User: The target is a helix-turn-helix domain-containing protein from Alcaligenaceae, possibly just one domain of it. Its sequence is: MDTKPCHEPLLRACHLVGGQAALARLLGVAPSTVNQWVTLVRPIPFERCLGIEAAVAAQVVCEELLPSFNWAALRKRGRARKRRGVAVSELAALDPAHA

The starting design is a 78-residue minibinder: SPERARLEEEIIRKQAKLYELMEKYGGAKGKPGPDEESVMEIVEEVMEMKIPDSEDYEIIQQLVNELLNLLEELEELQ

The predicted pose of the binder on its target:
């Protein structure tokens, strides 16, 4: 029986970009930070999930990376604020179809 | 309605707690309000602050998530 749990969707994202160190460089974080996410020491911060999804062209999505978070609500309200002309670059990244 | 008032009070309470935690990391204390614009302003600030991954951040993230859920509940009452 496999007794070493890990973050399988994040591992898939790492493999797509060339490894944990490669993902760390893309995100601007230390490789140890990515390893802490992979080994389930810390959950992935919700805003980092957006960057990971973008880095892998949505082959791994936020809903896989942090399933407990209400992504539908965040995406819906970010799109609504974008349409009203609120200039918030972080919210624009919330809607992959927007890009 | 009593249901709407309860949800709005809960939103304000969670915003106050969230601002308290954010202040430890240099966040500006904004004015709590139960409206979508006030809630999303806090969410945007959390995203911009790049708060260090910590036990405080886990609480902050949970509060953000709870605020989003409460906005949905308010919308369903309308």

Where does it sit on the target?

Model: Its second and third helices cover a site built around target F46 and F69, bordered by R42 on one side and K76, R77 and R81 on the other. All structures and binding outcomes here are computed predictions, not experimental measurements.

User: Does M47Q+E55R+L68Y give the target a stronger partner than the starting design?

Model: No, a far weaker one is predicted. Binder L68, on helix 3, rests against target F69, A73 and L74; tyrosine keeps these and reaches R77, but may be too bulky there. Q47 keeps target F46 and loses E90, while R55 makes no lasting contact. The starting design remains the current lead.

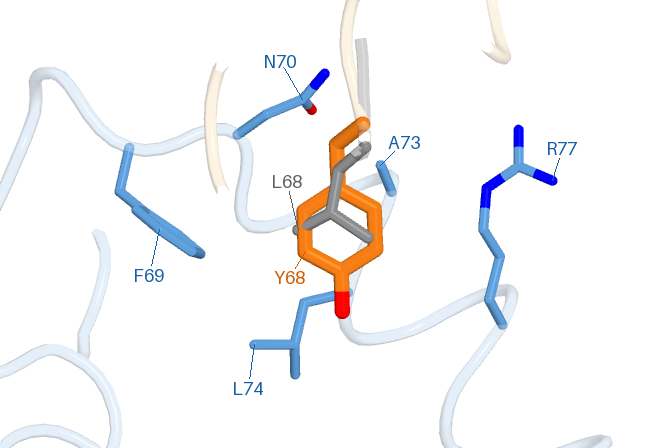
L68Y near target F69, A73, L74 and R77, with the old side chain gray, the new one orange and target residues blue. Each close-up shows one of several predicted models, with close polar atoms joined by dashes; some don't hold up in repeat predictions, and the text doesn't count them.

User: Rate E72V: helps, hurts, or neutral?

Model: It helps predicted binding and becomes the current lead. The helix 3 glutamate hydrogen-bonds to target N70 and lies against A73, whereas valine only grazes N70, A73 and R77. The contacts do not explain the gain.

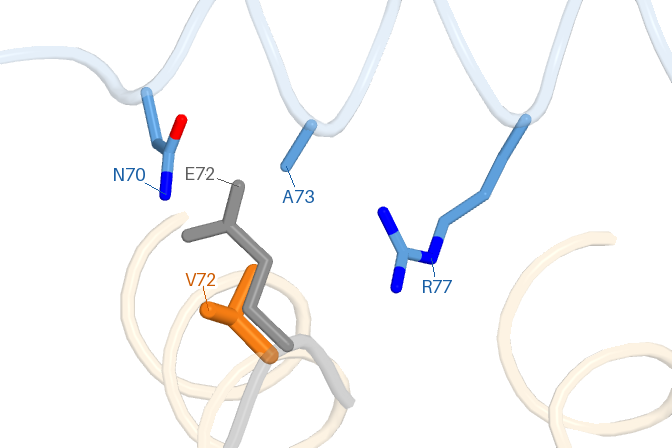
E72V beside target N70, A73 and R77.

User: Classify the effect of V43A+V72F on binding: increased, decreased, or unchanged?

Model: Greatly decreased, in the prediction. Alanine on helix 2 swaps a faint touch on target L74 for one on F46, and F72 only brushes N70. Elsewhere, binder Y57 and V64 both lose target F46, suggesting that the pair shifts how the binder sits.

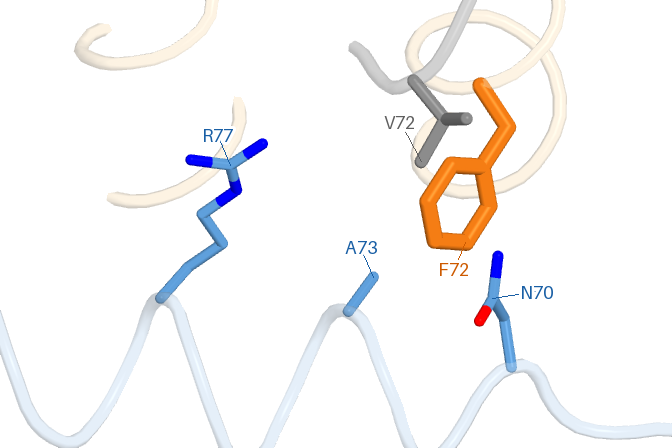
V72F beside target N70, A73 and R77.

User: Does P52A+Q61D make a stronger partner than the current lead?

Model: Yes, a stronger one is predicted, and both substitutions carry forward. In the binder's loop, alanine settles against target P45 and R48, where proline has no stable contact. On helix 3, D61 gives up target P45 and F69 but keeps its packing and backbone hydrogen bond with F46, plausibly because a carboxylate suits a backbone NH. Binder Y57 also shifts toward target R42 and P43. Either substitution could account for the gain.

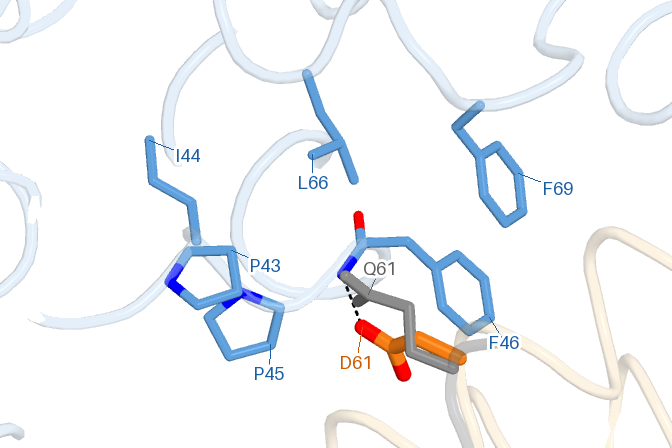
Q61D near target P45, F46 and F69.

User: Does V64I help, hurt, or come out neutral?

Model: It is predicted to be neutral, so the current lead stays. Both side chains reach from helix 3 to target F46 and F69, and the extra carbon apparently adds little to this hydrophobic contact.

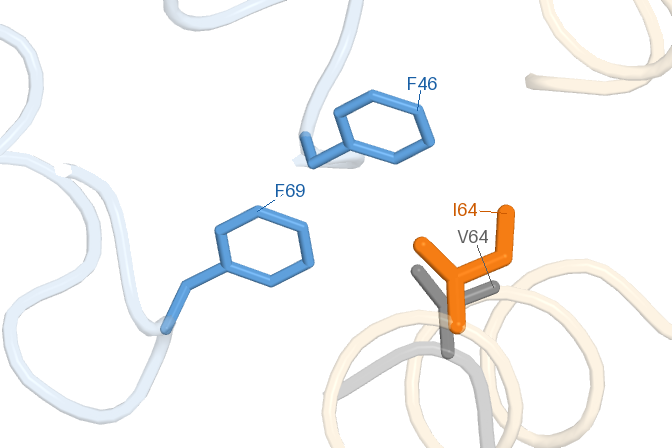
V64I against target F46 and F69.

User: How would you classify the effect of Y57Q+N65L+E75W?

Model: Predicted binding is sharply decreased, with no reliable placement of the binder. In the current lead, these helix 3 residues span the site: Y57 covers target R42, P43 and P45, N65 hydrogen-bonds to the backbone of S68 and N70, and E75 forms salt bridges with K76 and R77. Losing the ring, amide and charge together probably removes too much support.

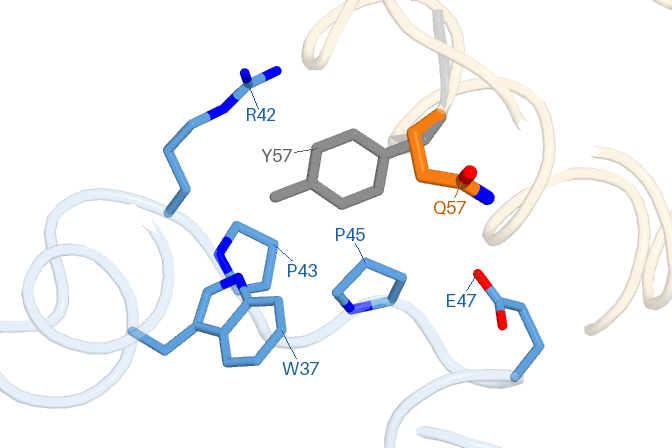
Y57Q, laid onto the earlier design's pose, near target R42, P43 and P45.

User: Is N65K+N69Q a stronger partner?

Model: No, a much weaker one is predicted, and its position is uncertain. Both binder asparagines normally hydrogen-bond to target N70, with N65 also reaching the S68 backbone. Longer side chains may overshoot those partners.

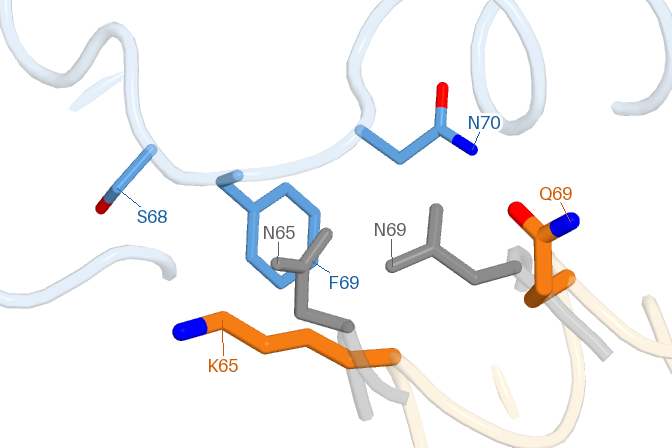
N65K+N69Q near target S68, F69 and N70.

User: How do you rate I51P+D61S?

Model: It hurts predicted binding. Serine keeps the hydrogen bond to the target F46 backbone but loses aspartate's packing there. Proline drops a slight touch on target E47, while binder A52 loses R48 and Y57 loses R42 and its bond to P43. A stiffened loop could contribute as much as the smaller side chain at 61.

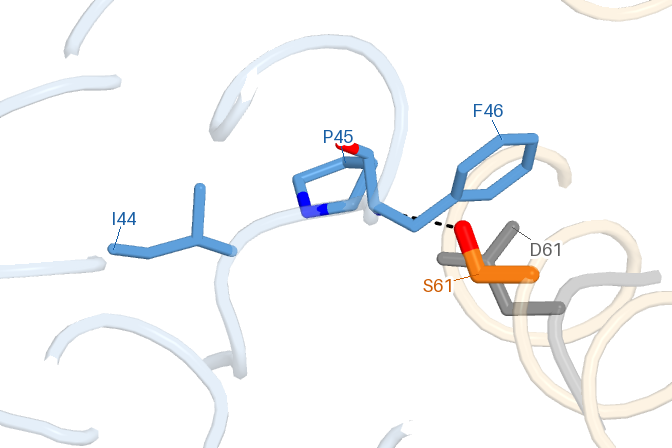
D61S near target I44, P45 and F46.

User: Is binding increased, decreased, or unchanged with E36D+N65D+E75N?

Model: It is predicted to decrease steeply, and no dependable pose emerges. Binder E36 and E75 both pair with target R77 in the current lead; here one is shortened and the other loses its charge. Aspartate at 65 also cannot donate hydrogen bonds to backbone carbonyls as asparagine can. Any of these could matter.

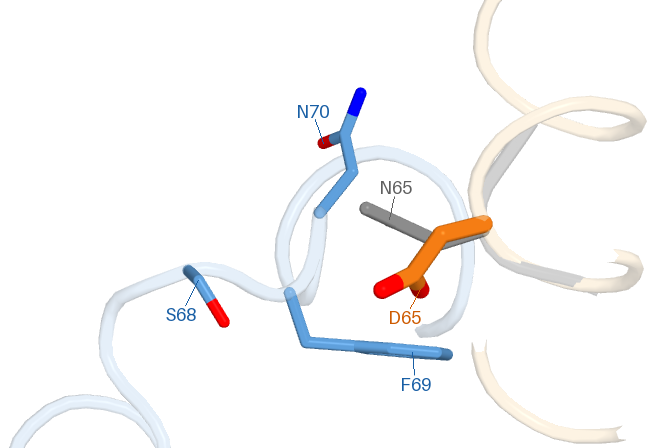
N65D, laid onto the earlier design's pose, near target S68, F69 and N70.

User: Does K50N+E58D+N65H give the target a stronger partner?

Model: No, the prediction is a weaker one. Histidine retains target F69 and the N70 backbone bond but loses the bond to S68, a plausible cost. D58 preserves the salt bridge to target R42, and loop position 50 merely trades a faint touch on E47 for one on R48.

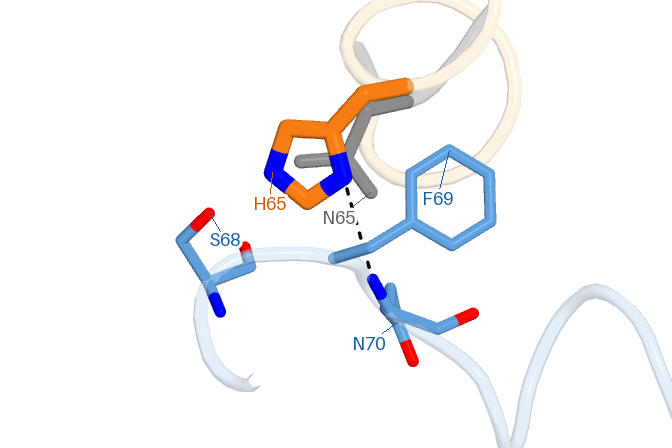
N65H near target S68, F69 and N70.

User: Rate M47Q+I51L+N65F.

Model: It hurts, according to the prediction. Q47, on helix 2, adds target E47 and L50 to its F46 contact, while L51 has no regular partner. Phenylalanine at 65 lies against target F69 and N70 but forms neither of asparagine's backbone bonds. Extra packing seems not to replace them, though the other substitutions may share the blame.

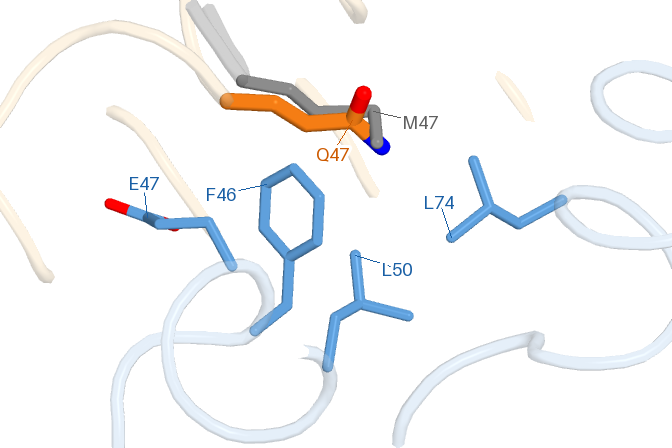
M47Q near target F46, E47 and L50.

User: Classify the effect of A52Y+E58L+L68P.

Model: Modelled binding is greatly decreased, with no trustworthy pose. Proline probably disrupts helix 3 where leucine meets target F69, A73 and L74. Leucine at 58 cannot keep the salt bridge to target R42, and tyrosine may crowd alanine's spot beside P45 and R48.

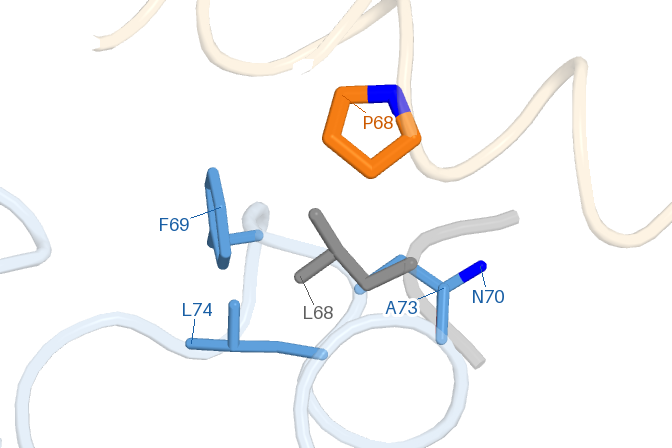
L68P near target F69, A73 and L74.

User: Is E37D+E44V+A52I a stronger partner?

Model: No, an equivalent one is predicted, so the current lead stays. On helix 2, V44 trades the salt bridge with target R81 for packing on V88 and L91, while D37 goes from grazing R81 to pairing with R81 and R84. I52 keeps target P45 and R48 and adds V29. Gains and losses may cancel.

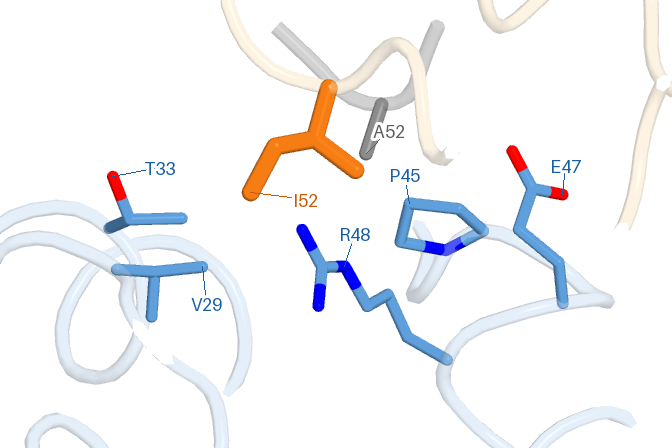
A52I near target V29, P45 and R48.

User: Does M40L+L68D+L71H help or hurt?

Model: It hurts predicted binding badly, leaving the binder's placement unresolved. Aspartate replaces the leucine facing target F69, A73 and L74, and burying a charge there is likely costly. Binder M40 and L71, which both lie along target R77, change too, so the cause is not isolated.

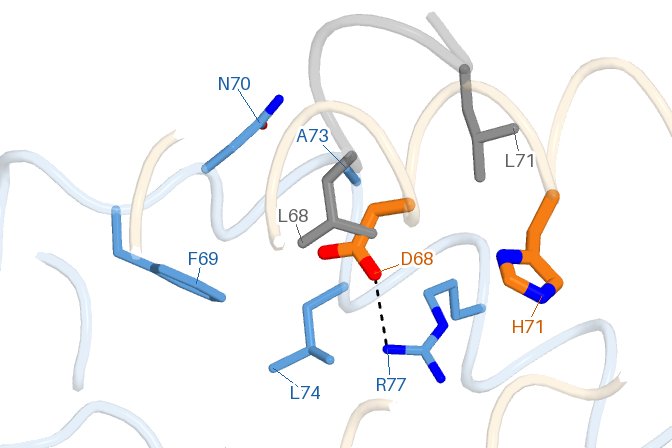
L68D+L71H near target F69, A73, L74 and R77.

User: What class of effect does V72A+E75K have?

Model: Predicted binding is decreased. Lysine loses glutamate's salt bridges to target K76 and R77, and may be repelled by them. Alanine loses valine's light contacts, and binder E44 also loses its salt bridge to target R81. The charge reversal is the likelier cause, though it is not tested alone.

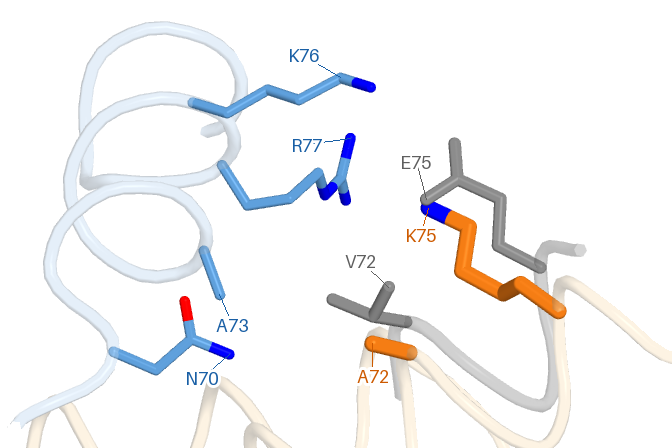
V72A+E75K near target N70, A73, K76 and R77.

User: Does V43M+Y57E+E58Y make a stronger partner?

Model: No, a weaker one is expected. E57 keeps only target P45 from tyrosine's contacts and brings a negative charge close to target E47. Y58 still meets P43 but cannot form the R42 salt bridge, while M43, like valine, just skims L74. The ring and the acid seem better suited to their original places.

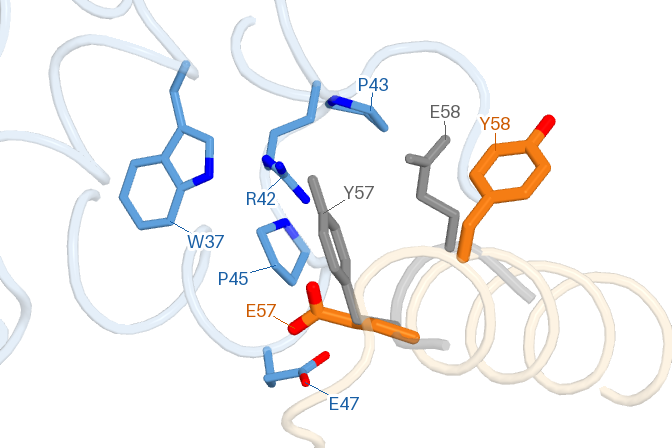
Y57E+E58Y near target R42, P43, P45 and E47.

User: Rate E41D: helps, hurts, or neutral?

Model: Neutral in the prediction, so it is not kept. Aspartate on helix 2 forms a salt bridge with target R81, which glutamate hardly reaches. Such a pair may gain little if it is exposed to water.

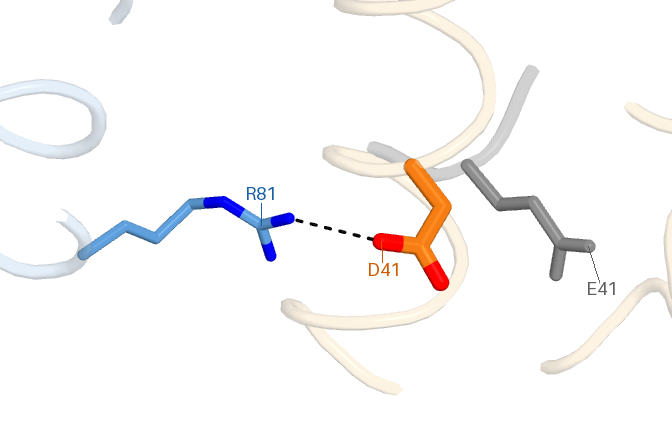
E41D beside target R81.

User: Classify the effect of E37D+E44W+E45R.

Model: Predicted binding is increased, and all three enter the current lead. Tryptophan gives up glutamate's salt bridge to target R81 but spreads across L74, R77, G78 and R81, while binder E48 takes over pairing with R81. A broad ring plausibly suits leucine, glycine and the long arginine side chains. D37 and R45 have no lasting target contact, so W44 is the likeliest contributor, though no variant isolates it.

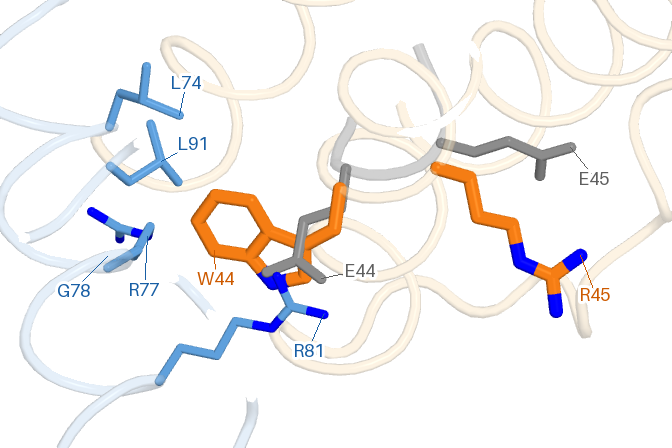
E44W+E45R near target L74, R77, G78 and R81.

User: Is D53R+N69Y+E75S a stronger partner than that?

Model: No, a weaker one is predicted. R53, in the loop, loses aspartate's salt bridge to target R48, and S75 loses those to K76 and R77. Tyrosine rests on target N70 without asparagine's hydrogen bond. These lost polar pairings probably add up.

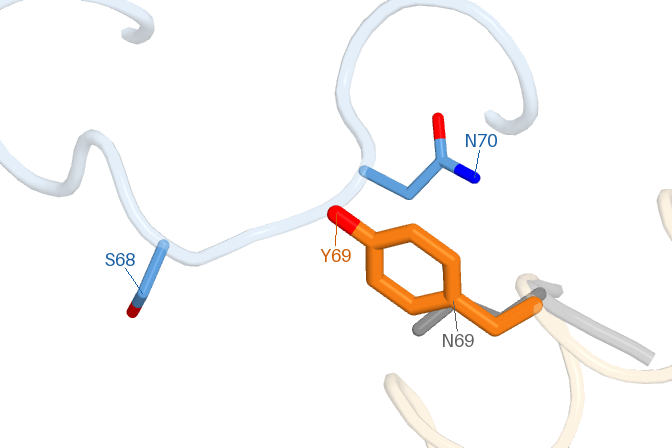
N69Y near target S68 and N70.

User: Which design is best overall?

Model: The one carrying E37D+E44W+E45R+P52A+Q61D+E72V, which has a confidently modelled interface and far better predicted binding than the start. Its sequence is: SPERARLEEEIIRKQAKLYELMEKYGGAKGKPGPDEDSVMEIVWRVMEMKIADSEDYEIIDQLVNELLNLLVELEELQ

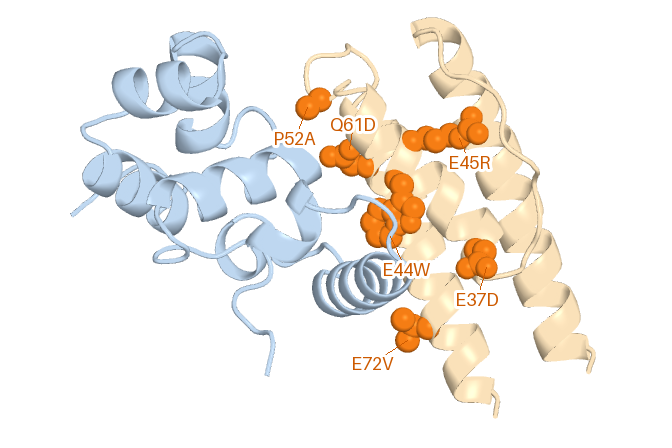
The final complex, with the target pale blue, the binder pale orange and side chains that differ from the start as orange spheres.

User: What does this target want from a binder?

Model: The predictions favor a hydrophobic center, with binder V46, M47, V64 and L68 covering target F46, F69, A73 and L74. Beside it, they favor a broad ring at 44 against target L74, R77, G78 and R81, with M40 and L71 along R77. At the other end, tyrosine at 57 and alanine at 52 cover the target loop around P45. Valine is preferred to glutamate at 72, for unclear reasons.

The favored polar contacts use short side chains: binder D61 to the target F46 backbone, N65 to the S68 and N70 backbone, and N69 to N70. Acids at binder 36, 48, 53, 58 and 75 meet the target's basic rim, although an extra salt bridge does not guarantee a gain.

The predictions argue against replacing N65, putting tyrosine, proline or aspartate at 68, losing the ring at 57, or removing the negative charge at 75. Those substitutions all come in combinations, so the recurring patterns are firmer than the blame on any single one.